The site on this DUF3830 family protein posed a mixed chemical problem. Hydrophobic side chains lay beside a lysine and a glutamate on an exposed helix, with both ends of the protein chain nearby. A nanobody (VHH) had to cover that nonpolar surface while accommodating charges and backbone groups that would otherwise be satisfied by water.

Target sequence: MTGFKIITEDKQEIRFNFYVDTAPTTSKAFIEILPFTRMFYHARVSGQEIWIDDVPPLDIIQENASVFTEPGEVVFGPMKPIRSKTSNCFGIYYGNGKGLDACNIFAKVFDADKQKLIDLGNNIWKNGSQELTITFLDS

Starting nanobody: QVQLQESGGGLVQAGGSLRLSCAASGNLSSIILIGWYRQAPGKEREFVAGIVRTRPPYADSVKGRFTISRDNAKNTVYLQMNSLKPEDTAVYYCAALDENTFIMYWGQGTQVTVSS

All structures and outcomes below were model predictions, and none was tested by experiment. Residues were numbered sequentially along each chain, without an antibody numbering scheme.

In the starting model, the binder's CDR3 lay against the target's helix and Met1, CDR1 and CDR2 gathered around target Glu32 and Phe136, and framework residues met the target's C-terminal tail. Each variant was made from, and compared with, the best design up to that point, called the parent sequence.

## Variant 1: p.Arg55Thr

The CDR2 change p.Arg55Thr was predicted to destabilize the complex severely. Binder Arg55 had formed hydrogen bonds to the backbone of target Glu32 and Leu34 and rested against Ile33. Threonine was probably too short to reach that backbone, although the variant could not be placed reliably enough to show its contacts.

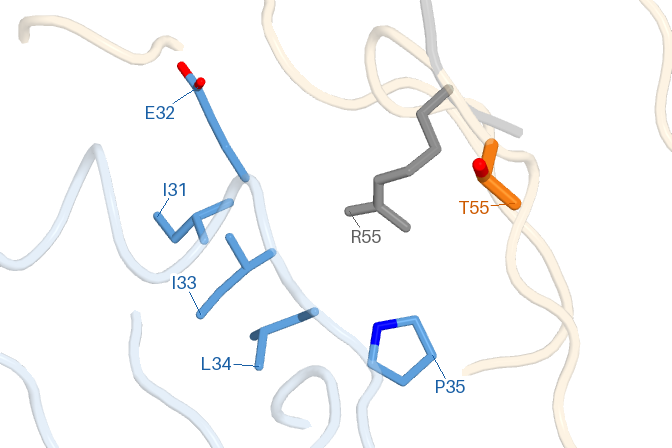
The p.Arg55Thr change, with the old side chain in gray, the new one in orange, and target Ile31 through Pro35 in blue. Each close-up shows one of several predicted models, with close polar atoms joined by dashes; the text goes by what most predictions agree on, which may be fewer bonds.

## Variant 2: p.Leu97Gly

With p.Leu97Gly in CDR3, predicted binding was reduced. Leucine had lain against target Met1 and Ile31, whereas glycine only grazed Met1. Binder Ile32, Leu33 and Phe102 gained packing against Met1, but framework Tyr37 lost its hold on target Leu137 and Asp138. The new contacts apparently did not make up for these losses.

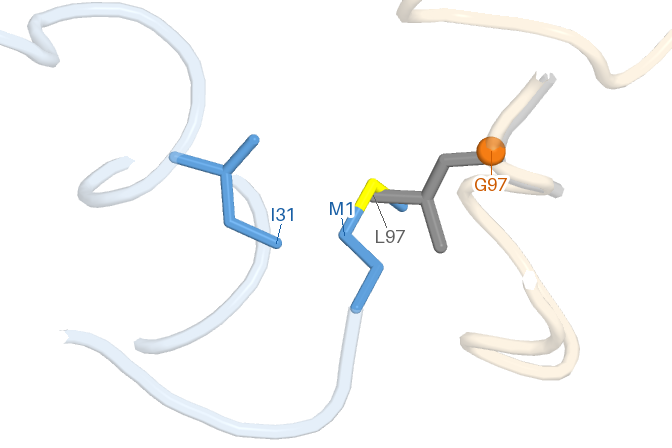
The p.Leu97Gly change beside target Met1 and Ile31.

## Variant 3: p.Leu97Phe and p.Phe102Ala

Combining p.Leu97Phe and p.Phe102Ala in CDR3 gave a variant that ranked far worse. Binder Phe102 had covered target Val20, Pro24, Ser27, Lys28 and Ile31, with its backbone hydrogen-bonded to that of Met1. No dependable arrangement of the new complex emerged. Removing such a broad contact was a plausible cause, but crowding by the new ring at binder position 97 could also have contributed.

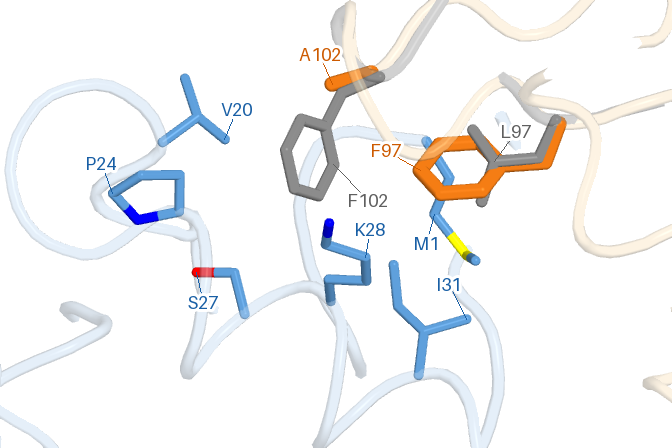
The p.Leu97Phe and p.Phe102Ala variant laid onto the parent's pose, near target Met1, Val20, Pro24, Ser27, Lys28 and Ile31.

## Variant 4: p.Ile32Phe and p.Phe102Trp

Together, p.Ile32Phe in CDR1 and p.Phe102Trp in CDR3 were computed to be favorable. Binder Ile32 had met only target Glu32, while phenylalanine also reached Lys28 and Ile31. Trp102 kept target Val20, Ser27, Lys28 and Ile31 and added Phe18, giving up Pro24 and the backbone hydrogen bond to Met1. Binder Pro57 also drew away from target Pro35, and binder Leu97 from Met1 and Ile31.

Wider coverage by the larger side chains seemed to outweigh the losses, though neither change was tested alone. Both entered the parent sequence.

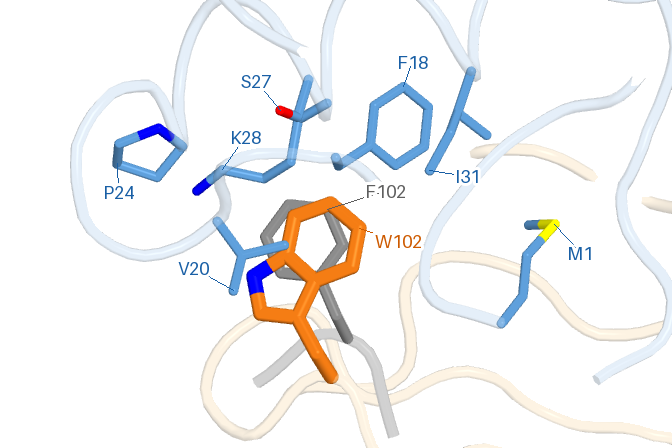
The p.Phe102Trp change among target Met1, Phe18, Val20, Pro24, Ser27, Lys28 and Ile31.

## Variant 5: p.Arg55Lys and p.Tyr58Asp

The CDR2 pair p.Arg55Lys and p.Tyr58Asp ranked worse. Lysine kept the hydrogen bond to the backbone of target Glu32 but lost Leu34 and Ile33. Binder Tyr58 had only brushed target Pro35, and aspartate found no lasting partner. Binder Arg53 lost its salt bridge to Glu32, and binder Val52 and Pro57 left target Phe136, although framework Phe47 gained a backbone hydrogen bond to target Asp138. Lysine's amine perhaps could not span the backbone as arginine's broad guanidinium group had, but the added aspartate might also have mattered.

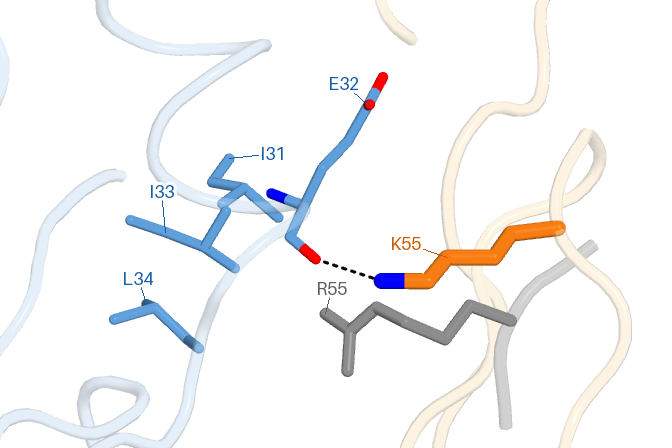
The p.Arg55Lys change next to target Ile31 through Leu34.

## Variant 6: p.Phe32Ile and p.Trp102Asp

Predicted binding was greatly reduced by p.Phe32Ile with p.Trp102Asp. The binder shifted on the target, and the restored isoleucine only skimmed target Met1 and Ile31. Asp102 abandoned the patch that tryptophan had covered, instead touching target Met1 and hydrogen-bonding to Thr2. Binder Phe47 and Pro57 lost target Phe136, which binder Leu97 picked up. A small, charged side chain probably suited the largely nonpolar patch poorly, though its effect was not separated from the reversion.

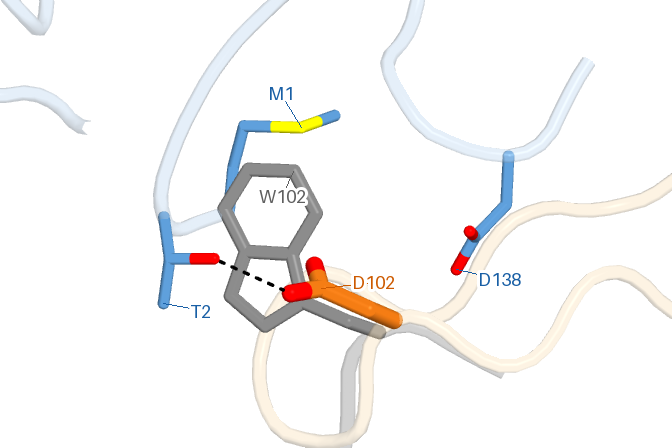
The p.Trp102Asp change, with the old binder laid onto the new pose near target Met1, Thr2 and Asp138.

## Variant 7: p.Arg53Lys and p.Arg55Phe

Introducing p.Arg53Lys and p.Arg55Phe was computed to be highly unfavorable. In the parent sequence, these arginines had engaged target Glu32 in complementary ways, Arg53 through a salt bridge and Arg55 through the backbone. The variant's position on the target was too uncertain to interpret. Phenylalanine's inability to donate side-chain hydrogen bonds offered one explanation, and lysine's shorter reach another.

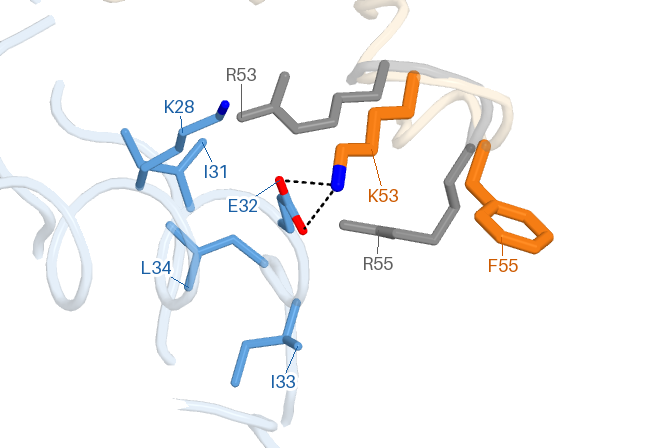
The p.Arg53Lys and p.Arg55Phe changes with target Lys28 and Ile31 through Leu34.

## Variant 8: p.Arg55Lys and p.Tyr58Phe

Pairing p.Arg55Lys with p.Tyr58Phe was predicted to destabilize the complex. Lysine again bonded to the backbone of target Glu32 but not Leu34, and the salt bridge from binder Arg53 again disappeared. Phe58 reached target Phe136 as binder Leu33 and Pro57 lost it, while framework Glu46 and Phe47 gained contact with target Asp138. Similar losses with two different residues at binder position 58 pointed toward lysine as the shared cause, suggesting that positive charge alone was insufficient.

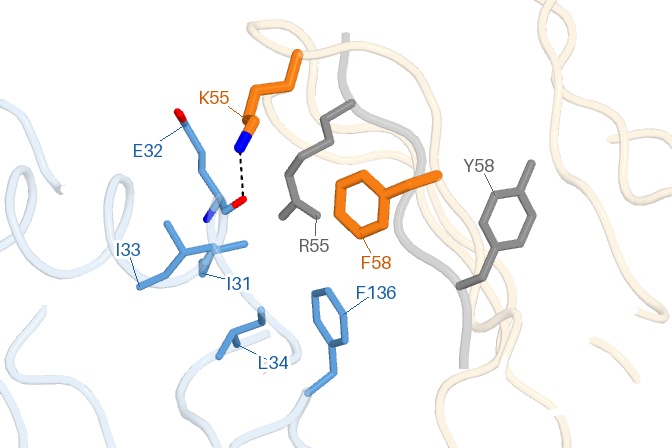
The p.Arg55Lys and p.Tyr58Phe changes with target Ile31 through Leu34 and Phe136.

## Variant 9: p.Ile103Thr

Predicted binding was essentially unchanged by p.Ile103Thr in CDR3. Neither side chain made persistent contact with the target, which probably explained why added polarity mattered so little. The parent sequence kept isoleucine.

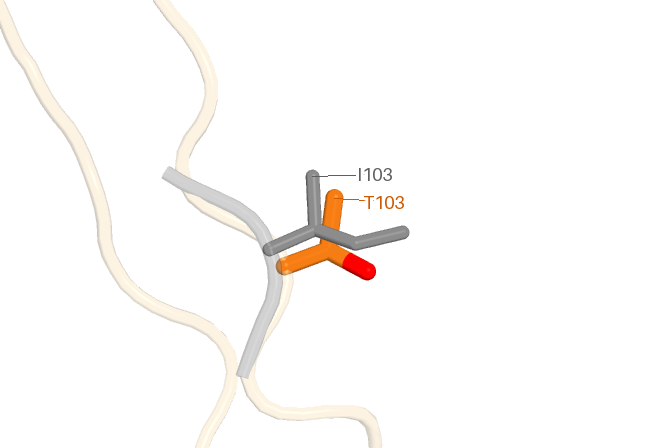
The p.Ile103Thr change, with no target residue close enough to be drawn.

## Variant 10: p.Arg55Ile

The single change p.Arg55Ile ranked worse. Isoleucine made no sustained contact where arginine had bonded to the backbone of target Glu32 and Leu34. Like the earlier replacements, this suggested that the end of the helix called for a long hydrogen-bond donor, a role that a branched hydrocarbon could not fill.

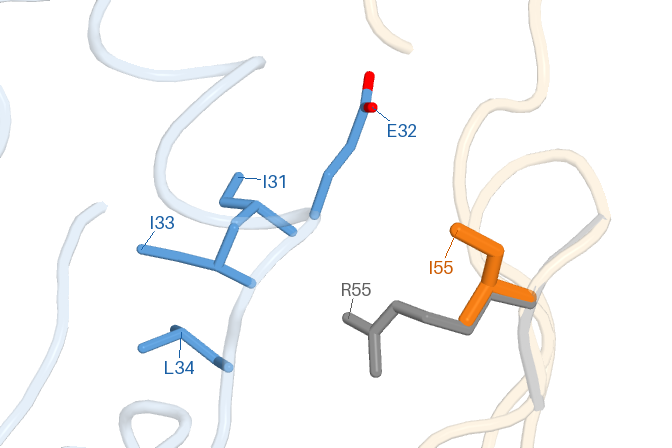
The p.Arg55Ile change beside target Ile31 through Leu34.

## Variant 11: p.Phe32Met and p.Leu97Met

The changes p.Phe32Met and p.Leu97Met were predicted to stabilize the complex. Binder Met32 preserved phenylalanine's contacts with target Lys28, Ile31 and Glu32. Binder Met97 settled against target Met1 and Ile31, which leucine had by then scarcely reached, and the backbone hydrogen bond between binder position 102 and target Met1 returned. Flexible, unbranched side chains may have fitted this surface more closely. Their separate contributions were unresolved, and both were carried forward.

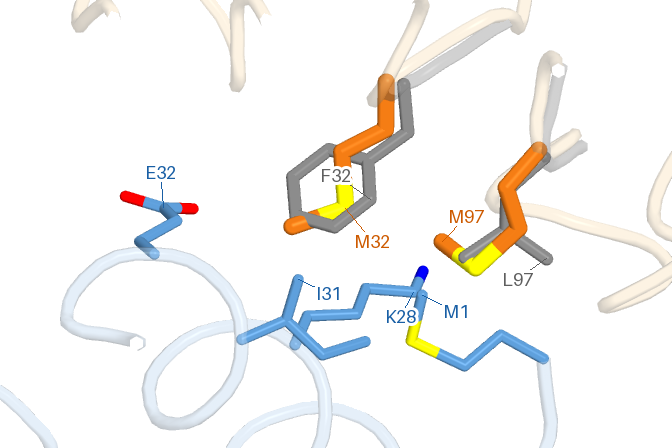
The p.Phe32Met and p.Leu97Met changes with target Met1, Lys28, Ile31 and Glu32.

## Variant 12: p.Tyr58Phe and p.Glu99Ser

A variant carrying p.Tyr58Phe and p.Glu99Ser ranked far worse. Binder Glu99 had formed both a backbone hydrogen bond and a salt bridge with target Lys28. Serine kept the hydrogen bond and touched the lysine but could not pair with its charge. Binder position 58 remained at the fringe of target Pro35, and binder Val52 lost target Ile31. The missing charge was the more evident explanation, though the paired changes left it unproven.

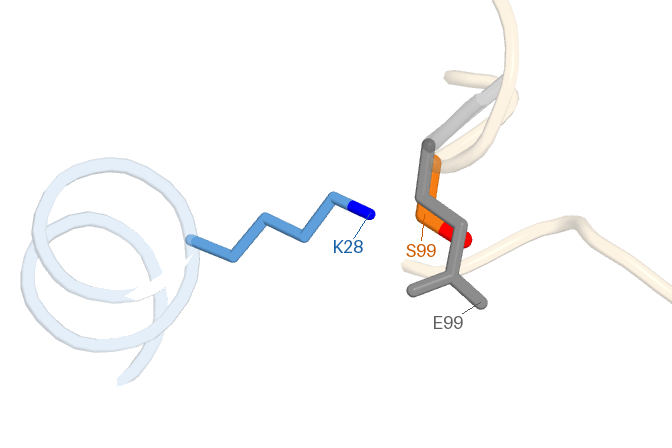
The p.Glu99Ser change next to target Lys28.

## Variant 13: p.Val52Ala and p.Met104Lys

The combination of p.Val52Ala and p.Met104Lys was computed to be strongly unfavorable. Binder Val52 had bridged target Ile31, Glu32 and Phe136, while binder Met104 had leaned on target Met1. The variant yielded no trustworthy binding geometry. Alanine might have left a cavity, lysine might have put a charge against nonpolar surface, or both.

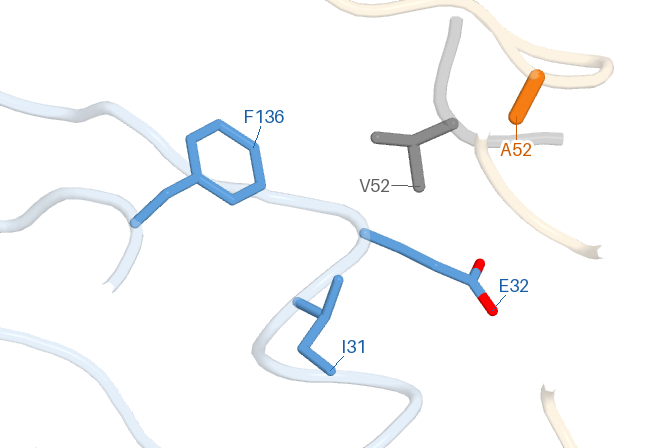
The p.Val52Ala change, with the variant laid onto the parent's pose near target Ile31, Glu32 and Phe136.

## Variant 14: p.Ile103Thr

In the methionine-bearing parent sequence, p.Ile103Thr ranked about the same. Both residues made only glancing contact with target Met1. Binder Trp102 gained contact with target Pro24 without evident benefit, and the change was not retained.

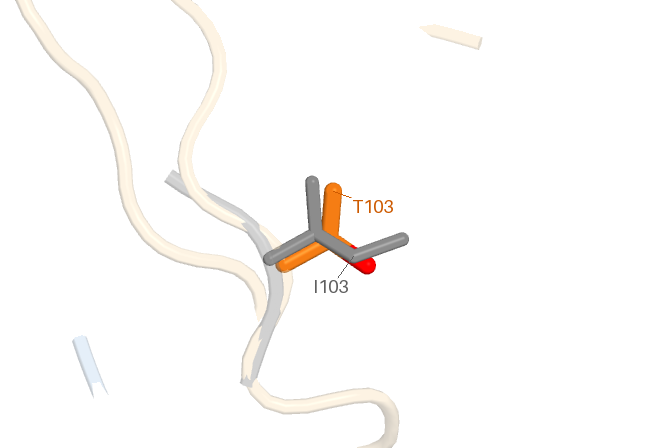
The p.Ile103Thr change, with no target residue near enough to appear.

## Variant 15: p.Pro57Ala

Predicted binding was improved by p.Pro57Ala in CDR2. Proline had rested on target Phe136, whereas alanine only lightly touched Leu34 and Pro35, and binder Arg55 lost its contact with target Ile33. These contacts did not explain the gain. Removing proline's ring might have relaxed the binder's backbone, but that remained conjecture. Alanine joined the parent sequence.

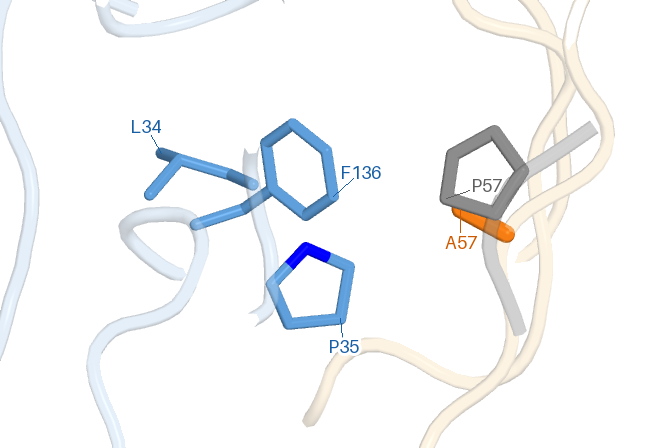
The p.Pro57Ala change near target Leu34, Pro35 and Phe136.

## Variant 16: p.Trp102Phe and p.Met104Arg

Making p.Trp102Phe together with p.Met104Arg was predicted to destabilize the complex markedly. Phenylalanine retained most of tryptophan's contacts but lost target Phe18, and its backbone hydrogen bond moved from target Met1 to Thr2. Binder Arg104 gave up methionine's contact with Met1, instead bonding to the backbone of target Leu137 and touching Ser139. The new polar contacts apparently could not replace those at Phe18 and Met1, although either change could have dominated.

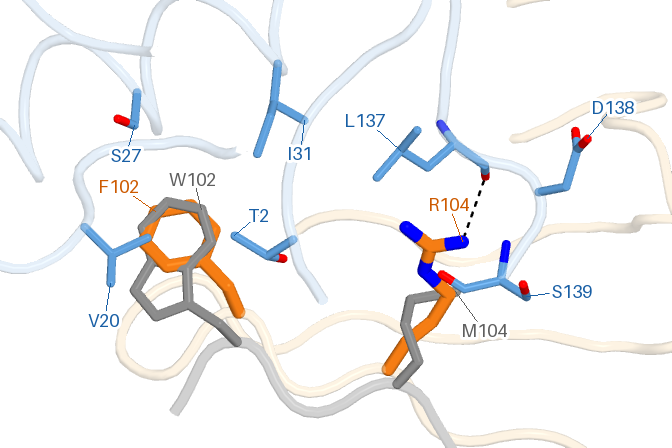
The p.Trp102Phe and p.Met104Arg changes with target Thr2, Val20, Ser27, Ile31 and Leu137 through Ser139.

## Variant 17: p.Ile103Thr

With Ala57 in place, p.Ile103Thr was computed to be roughly neutral. Threonine, like isoleucine, hardly reached target Met1, consistent with a position at the edge of the interface. The parent sequence stayed as it was.

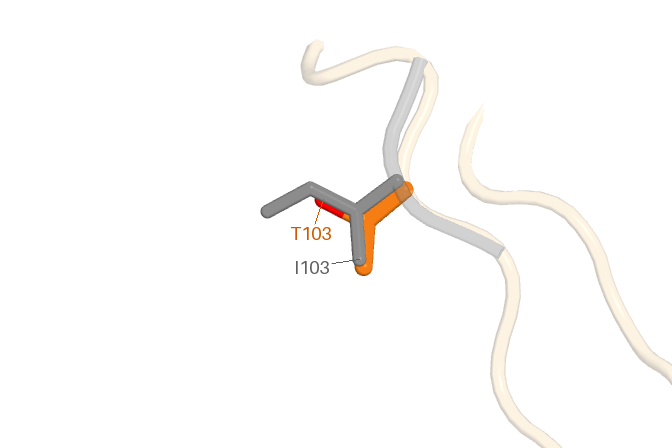
The p.Ile103Thr change, with no target residue within drawing distance.

## The resulting design

Variant 15 was the best overall and ranked far better than the starting nanobody. It carried p.Ile32Met, p.Pro57Ala, p.Leu97Met and p.Phe102Trp, and its interface was predicted with confidence.

Final sequence: QVQLQESGGGLVQAGGSLRLSCAASGNLSSIMLIGWYRQAPGKEREFVAGIVRTRPAYADSVKGRFTISRDNAKNTVYLQMNSLKPEDTAVYYCAAMDENTWIMYWGQGTQVTVSS

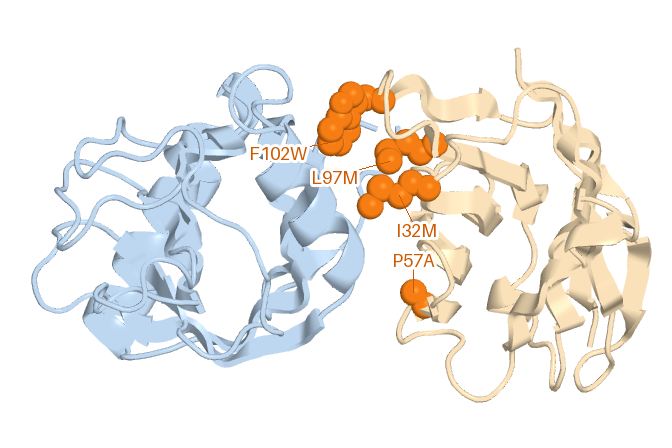
The whole final complex, with the target in pale blue, the binder in pale orange, and side chains that differ from the start as orange spheres.

## What the predictions favored

The predictions favored broad nonpolar coverage of the target's helix and N-terminus. This meant a large aromatic residue at binder position 102, where tryptophan reached target Phe18, and flexible hydrophobic residues at 32, 97 and 104, all methionines in the best design. Binder Val52, Leu33 and Phe47 met target Phe136, while framework Tyr37 and Trp106 lay along the tail. Most of these preferences came from paired changes, and binder positions 33, 37, 47 and 106 were never varied.

The clearest polar preference was for arginine at binder position 55, donating hydrogen bonds to the backbone of target Glu32 and Leu34. Less direct evidence supported binder Arg53 opposite target Glu32 and binder Glu99 near target Lys28, although the latter pair kept only its backbone hydrogen bond in the final model. Alanine was preferred to proline at binder position 57, and position 103 accepted isoleucine or threonine.

The predictions argued against replacing binder Arg55, even with lysine, or stripping the side chain from position 97. On the evidence of paired changes, they also disfavored shrinking positions 52 or 102, neutralizing position 99, and placing a charge at 102 or 104, where the target offered mostly nonpolar surface.